# Changes to an antibody Fv against a bacterial secretion system C-terminal sorting domain-containing protein

Target, a secretion system C-terminal sorting domain-containing protein: MYQNYPNPFNPSTTLRYSIPKESVVKLKIYNLLGKEVASLVNNSQPAGVYKYSFDGSNLSSGIYFIYLQAGDFVQTRKMTLLK

Starting Fv, numbered sequentially along each chain: VH: DVQLQESGPSLVKPSQTLSLTCSVTGDSVSSGDWSWIRKFPGNRLEYMGYVYYDGSTHYNPSLKSRISITRDTSKNQYYLDLNSVTTEDTATYYCANLWKVYWGQGTLVTVSA VL: DIVLTQSPATLSVTPGNSVSLSCRASQSIDSMLHWYQQKSHESPRLLIKFATIRESGIPSRFSGSGSGTDFTLSINSVETEDFGMYFCQQLYQSPYTFGGGTKLEIK

Here is the predicted structure of the unmutated complex.
């Protein structure tokens, strides 16, 4: 998973990832307290490169993190909403 | 306030299944993501796995063939089942939310003949 | 797996002095690191989340710094209640591994 761009963001950013083989994918956003604030992907995806726009208009400024699961692979990254 | 409490047997025989319950108050099991962690003698901590709010799971690959984490949303509980235990599974078991902000008090499980 | 190496293994300090605890990751983990305190017969207590963010209710004498591979927990003016074990945990990539811990003890 790539660092989101732009970062910091206001109010929108692009999330990018690649998966090398067909996998069940979960793409989620959590706030600093560990509460899920968005679920962008929760389905099977073929091998490929993906990007999704995330809109933080209704969220407070602060730190969020991006959770990506593709099968057994899990990675997270930090992103910053700066309004 | 979110509180987690582990319960289950303190002694399990080798080759049996270790089964533990985590009772959650102050949050809903169906709206959060919930994990199990264990601490071995000698202070080594191991992440075991978690269950998502939708019932799907993710496990540490080292345990994948033996571990099951499930939930009961009507009781606001989630569970650990660890199959085919050996004395090396003796540890203090903790429930915690996925990002480890809230932890249970821990329960010692001894695996002994 | 991502290995976290904590140093020193044991740190002896006189109350009132300041200390720093190190956690080093085997690869970059960005800022995805938590610090915990664990006293005997208690559950771990989250101190610092995401390398630098003090958890609510944690005294201001605790602070975290670092990113990438090198992380530090600092305790200004250690108090007697601070003695115990300190663990780091990475949340960058599963399995979410822990460091081996640093024991903070009275000198």

All structures and binding outcomes below were predicted by computation, and none was measured experimentally.

## Light-chain S94V

Light-chain S94V weakened predicted binding. In CDR-L3, the serine had rested against target V74 and shared a backbone hydrogen bond with it. Valine could not be placed reliably, leaving the loss unexplained.

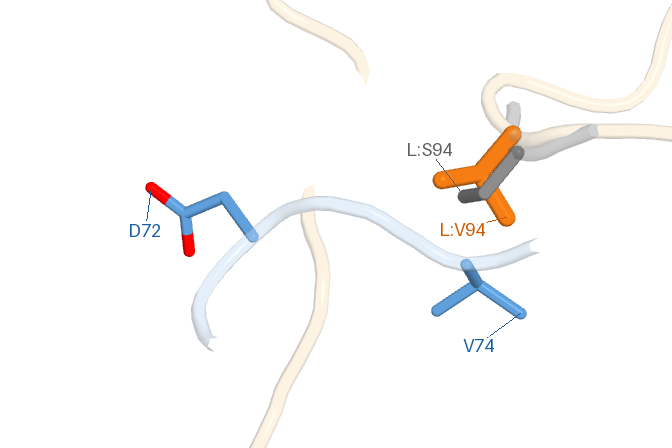
Light-chain S94V near target D72 and V74, with the old side chain gray, the new one orange and target residues blue. The close-ups each come from a single predicted structure, whose polar contacts are dashed; a bond that most other predictions lack is treated as absent in the text.

## Heavy-chain W99Y + light-chain M32Y + K49L

Heavy-chain W99Y + light-chain M32Y + K49L was expected to reduce affinity greatly. The CDR-H3 tryptophan had covered target Y30, G34, F65 and Y67, and the CDR-L1 methionine had met target F65, T76 and R77. The framework lysine had lain against target L32, hydrogen-bonding to its backbone. No dependable structure emerged, and no single change could be blamed.

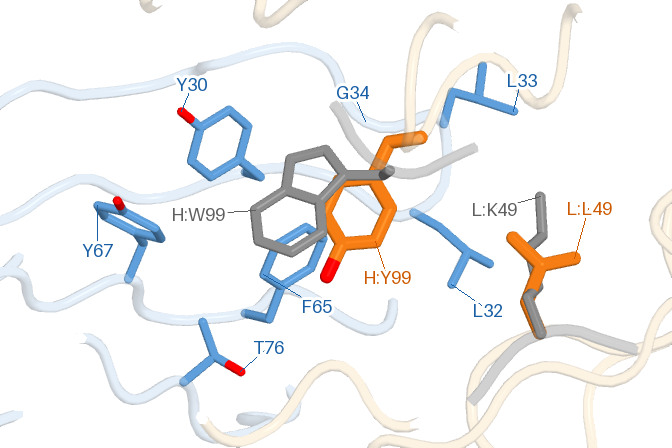
Heavy-chain W99Y + light-chain K49L, overlaid on the parent pose, near target Y30, L32, F65 and Y67.

## Light-chain D30G + K49S

With light-chain D30G + K49S, predicted binding was much weaker. The CDR-L1 aspartate had only grazed target Q3, R77 and K78. Serine may have been too short to replace lysine against target L32, although the geometry was uncertain.

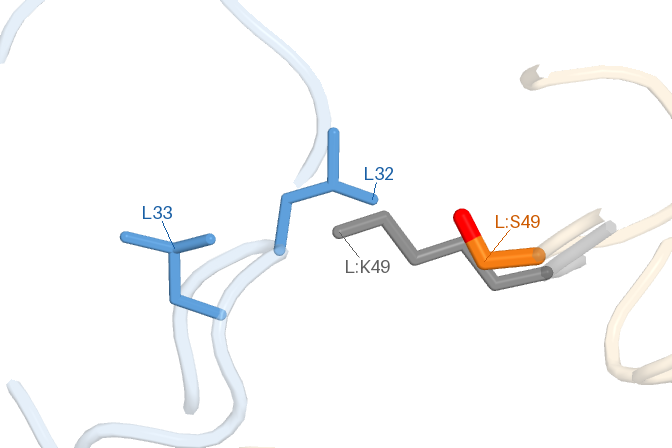
Light-chain K49S, overlaid on the parent pose, near target L32 and L33.

## Heavy-chain W99H + light-chain K49L

Heavy-chain W99H + light-chain K49L made the Fv far less likely to bind, by the model. Its placement was unresolved, but histidine offers less surface to target Y30, F65 and Y67, and a leucine side chain cannot hydrogen-bond to target L32.

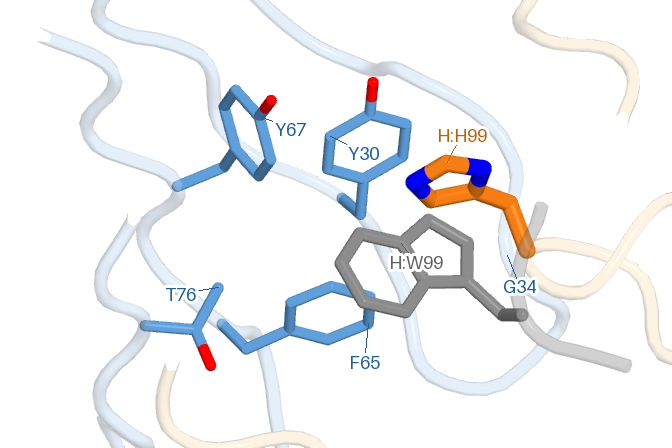
Heavy-chain W99H, overlaid on the parent pose, near target Y30, G34, F65 and Y67.

## Light-chain Y96F

Light-chain Y96F was expected to enhance affinity, and this variant became the parent sequence. The CDR-L3 tyrosine had skimmed target Y67, V74 and T76, whereas phenylalanine settled against V74. Light-chain M32 also gained contact with target K78, and light-chain S94 added a hydrogen bond to the target V74 backbone. Removing the hydroxyl plausibly let the ring fit the nonpolar valine better.

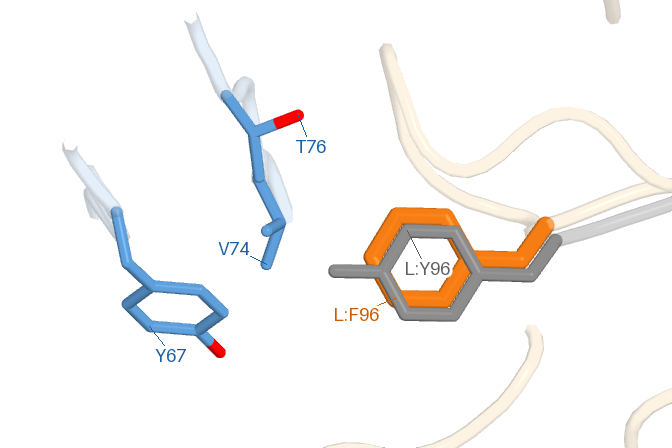
Light-chain Y96F beside target Y67, V74 and T76.

## Light-chain K49M

Light-chain K49M gave weaker predicted binding. Methionine lost the hydrogen bond to the target L32 backbone and scarcely reached that residue. Light-chain I53 also lost contact with it, although light-chain F50 gained target K78. A long side chain alone apparently could not replace lysine.

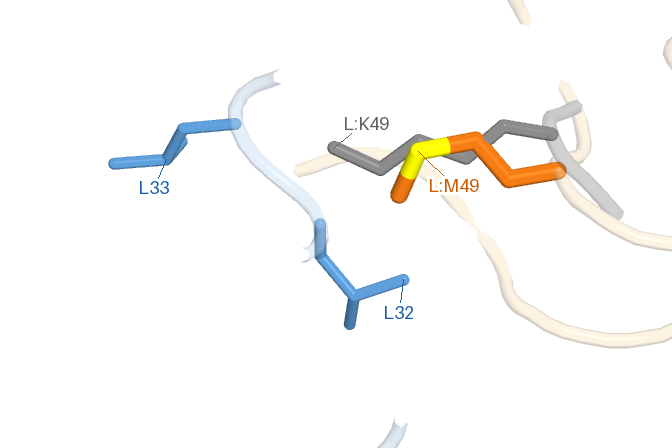
Light-chain K49M beside target L32 and L33.

## Heavy-chain W99Q + light-chain S31Q + I53H

The heavy-chain W99Q + light-chain S31Q + I53H variant was expected to be a much weaker binder. The serine had hydrogen-bonded to target K78, and the CDR-L2 isoleucine had contacted target L32 and I63. Polar replacements for tryptophan and isoleucine probably suited their hydrophobic partners poorly, though no reliable structure showed this.

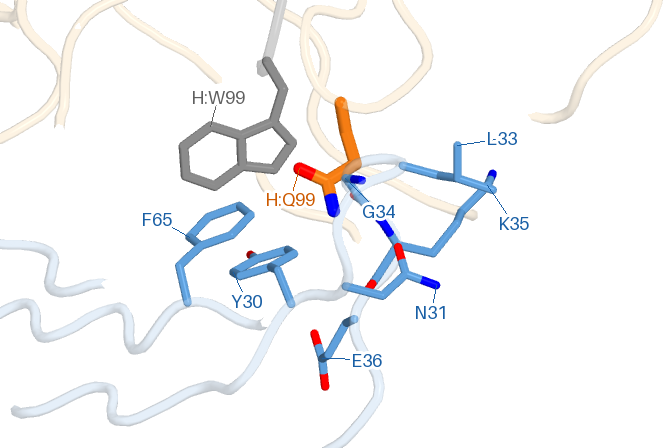
Heavy-chain W99Q, overlaid on the parent pose, near target Y30, G34 and F65.

## Heavy-chain H58S

Heavy-chain H58S left predicted binding about the same and was not retained. This CDR-H2 position kept its hydrogen bond to the target D72 backbone but lost packing against target Q69, D72 and V74. Heavy-chain Y52 exchanged hydrogen bonds to target Y67 and Q69 for one to K28. The histidine ring appeared dispensable.

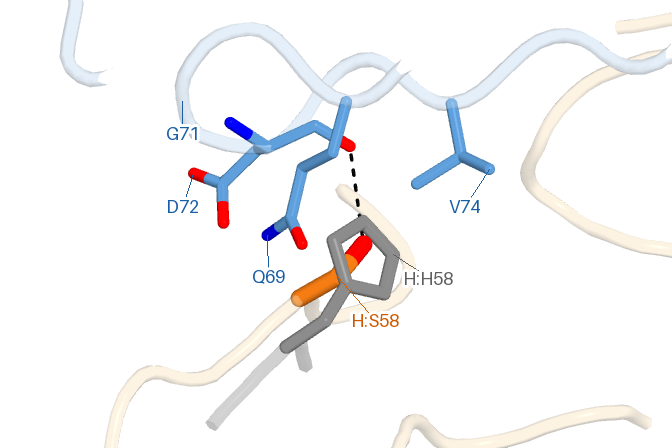
Heavy-chain H58S beside target Q69, D72 and V74.

## Light-chain M32W

Light-chain M32W sharply weakened predicted binding. Methionine had fitted against target F65 and K78. The variant could not be positioned with confidence, but a rigid indole may have been too bulky there.

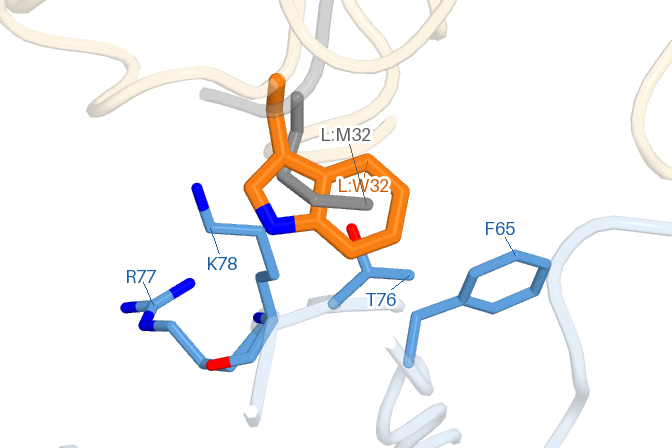
Light-chain M32W beside target F65, T76, R77 and K78.

## Light-chain K49T + F50I + Y92N

Light-chain K49T + F50I + Y92N was far less likely to bind, by the model, and its structure was uncertain. The changes removed the lysine beside target L32, the CDR-L2 ring spanning target L32 and F65, and the CDR-L3 tyrosine that had hydrogen-bonded to target Q75. Any of these losses could have contributed.

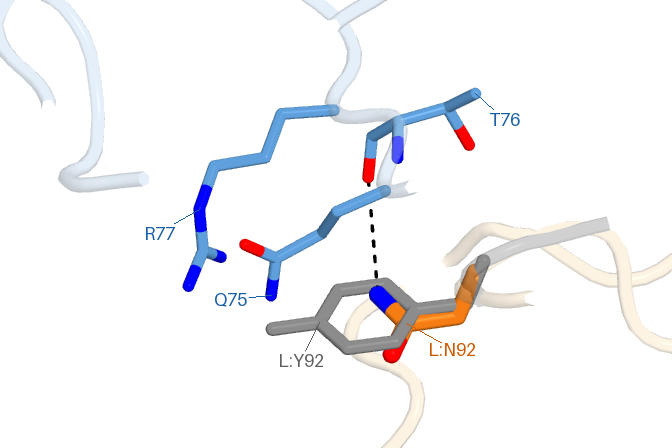
Light-chain Y92N beside target Q75, T76 and R77.

## Heavy-chain S30T + W99E + light-chain S31N

For heavy-chain S30T + W99E + light-chain S31N, a large reduction in affinity was expected. Heavy-chain S30 had made no consistent contact, while light-chain S31 had hydrogen-bonded to target K78. No trustworthy pose resulted, but placing a carboxylate among the target's aromatic residues was a plausible cost.

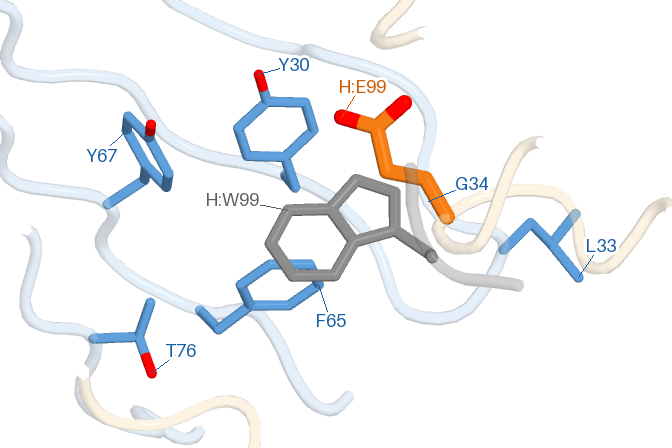
Heavy-chain W99E, overlaid on the parent pose, near target Y30, F65 and Y67.

## Heavy-chain D27E + light-chain S31G

After heavy-chain D27E + light-chain S31G, predicted binding was essentially unchanged, and the parent sequence stood. Glutamate preserved the CDR-H1 salt bridge to target K35. Glycine gave up the hydrogen bond to target K78, suggesting that this bond mattered little.

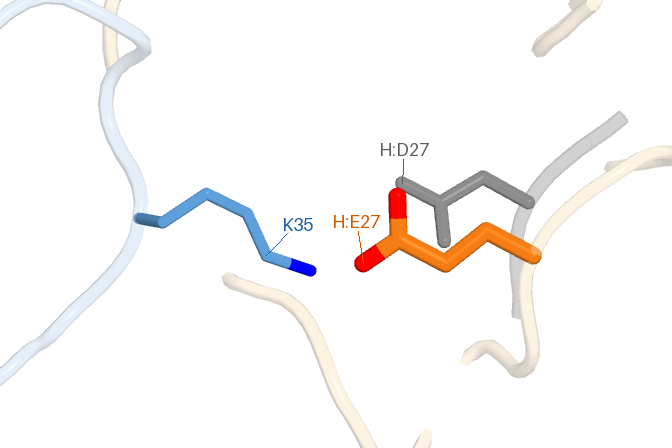
Heavy-chain D27E beside target K35.

## Heavy-chain Y52N + light-chain S94V

Heavy-chain Y52N + light-chain S94V made predicted binding much stronger, and both changes entered the parent sequence. The CDR-H2 tyrosine had contacted target K26 and hydrogen-bonded to Y67 and Q69, whereas asparagine only brushed K26 and Q69. Valine kept the backbone pairing and packing with target V74 but lost serine's side-chain hydrogen bonds. Heavy-chain H58 also lost contacts with target D72 and V74.

These losses did not explain the gain. Because light-chain S94V alone had been unfavorable in the starting Fv, either heavy-chain Y52N supplied the benefit or valine's effect depended on its surroundings, which now included light-chain F96.

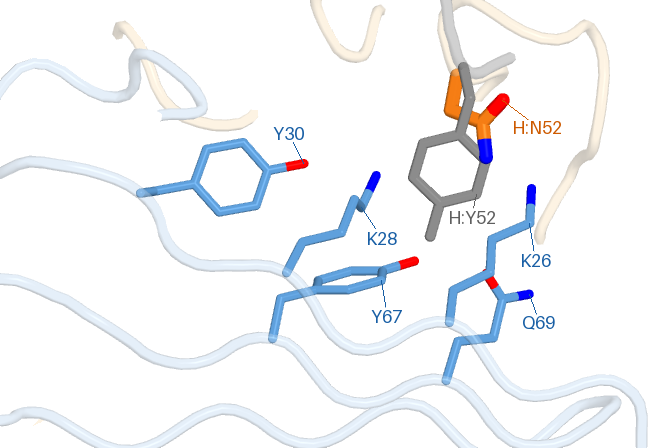
Heavy-chain Y52N beside target K26, Y67 and Q69.

## Light-chain K49A + F50Y

Light-chain K49A + F50Y was expected to give a much weaker binder. Both original residues had contacted target L32, and the phenylalanine had also met target F65. Alanine may have left a gap, or the added hydroxyl may have fitted poorly; the pose was too uncertain to tell.

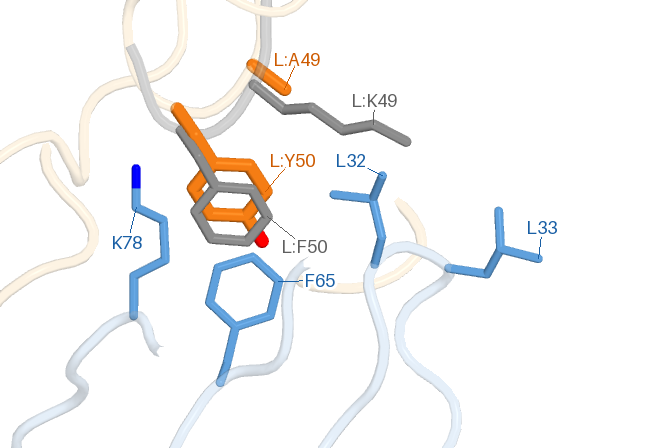
Light-chain K49A + F50Y beside target L32, L33, F65 and K78.

## Heavy-chain Y53S + H58S + light-chain S31G

Heavy-chain Y53S + H58S + light-chain S31G was more likely to bind, by the model, and became the parent sequence. The tyrosine's packing against target E36 and the light-chain serine's against target K78 dwindled to glancing contacts, while heavy-chain position 58 remained peripheral. Light-chain D30 gained packing against target R77 as light-chain M32 lost it. Glycine may have let CDR-L1 adjust, but no change could be credited individually.

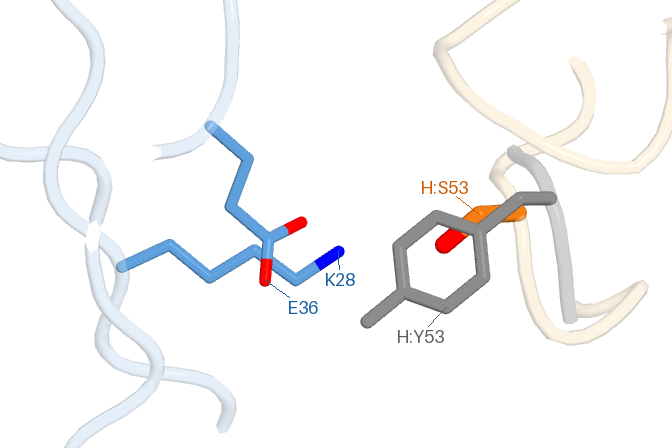
Heavy-chain Y53S beside target K28 and E36.

## Heavy-chain S53A + light-chain Y92P

With heavy-chain S53A + light-chain Y92P, predicted binding was far weaker. Alanine lost only marginal contacts with target K28 and E36. Proline retained the backbone hydrogen bond with target T76 but lost tyrosine's packing and hydrogen bond with target Q75, and light-chain D30 lost contacts with target R77 and K78. The light-chain change therefore seemed the likelier cause.

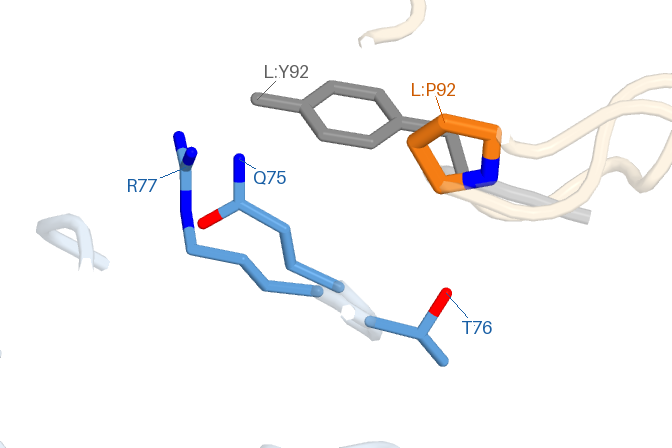
Light-chain Y92P beside target Q75, T76 and R77.

## Final sequence and interface preferences

The best design carried heavy-chain Y52N + Y53S + H58S and light-chain S31G + S94V + Y96F. Its interface was confidently modelled, and its predicted binding was much stronger than that of the starting Fv.

Final Fv: VH: DVQLQESGPSLVKPSQTLSLTCSVTGDSVSSGDWSWIRKFPGNRLEYMGYVNSDGSTSYNPSLKSRISITRDTSKNQYYLDLNSVTTEDTATYYCANLWKVYWGQGTLVTVSA VL: DIVLTQSPATLSVTPGNSVSLSCRASQSIDGMLHWYQQKSHESPRLLIKFATIRESGIPSRFSGSGSGTDFTLSINSVETEDFGMYFCQQLYQVPFTFGGGTKLEIK

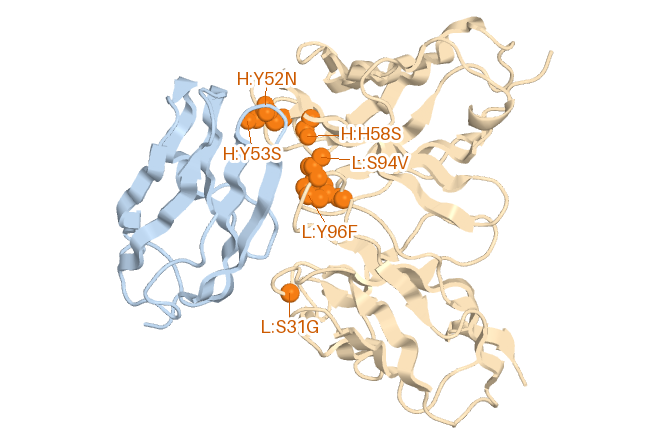
The final complex, with the target pale blue, the binder pale orange and changed side chains as orange spheres.

The predictions favored a hydrophobic center: tryptophan at heavy-chain 99 against target Y30, G34, F65 and Y67, flexible methionine at light-chain 32 against target F65, and light-chain K49, F50 and I53 around target L32. They also favored CDR-L3 backbone pairing with target V74 and T76, tyrosine at light-chain 92 against target Q75, and phenylalanine at light-chain 96. Around these, heavy-chain D33 and Y50 hydrogen-bonded to target Y30 and Y67, while acidic heavy-chain D54 and light-chain D30 paired with target K26 and R77, respectively. Smaller polar residues suited heavy-chain 52, 53 and 58 in the combinations tried.

The predictions disfavored tryptophan at light-chain 32 and every variant replacing heavy-chain W99 or light-chain K49, F50, I53 or Y92, although among those positions only K49 was changed alone.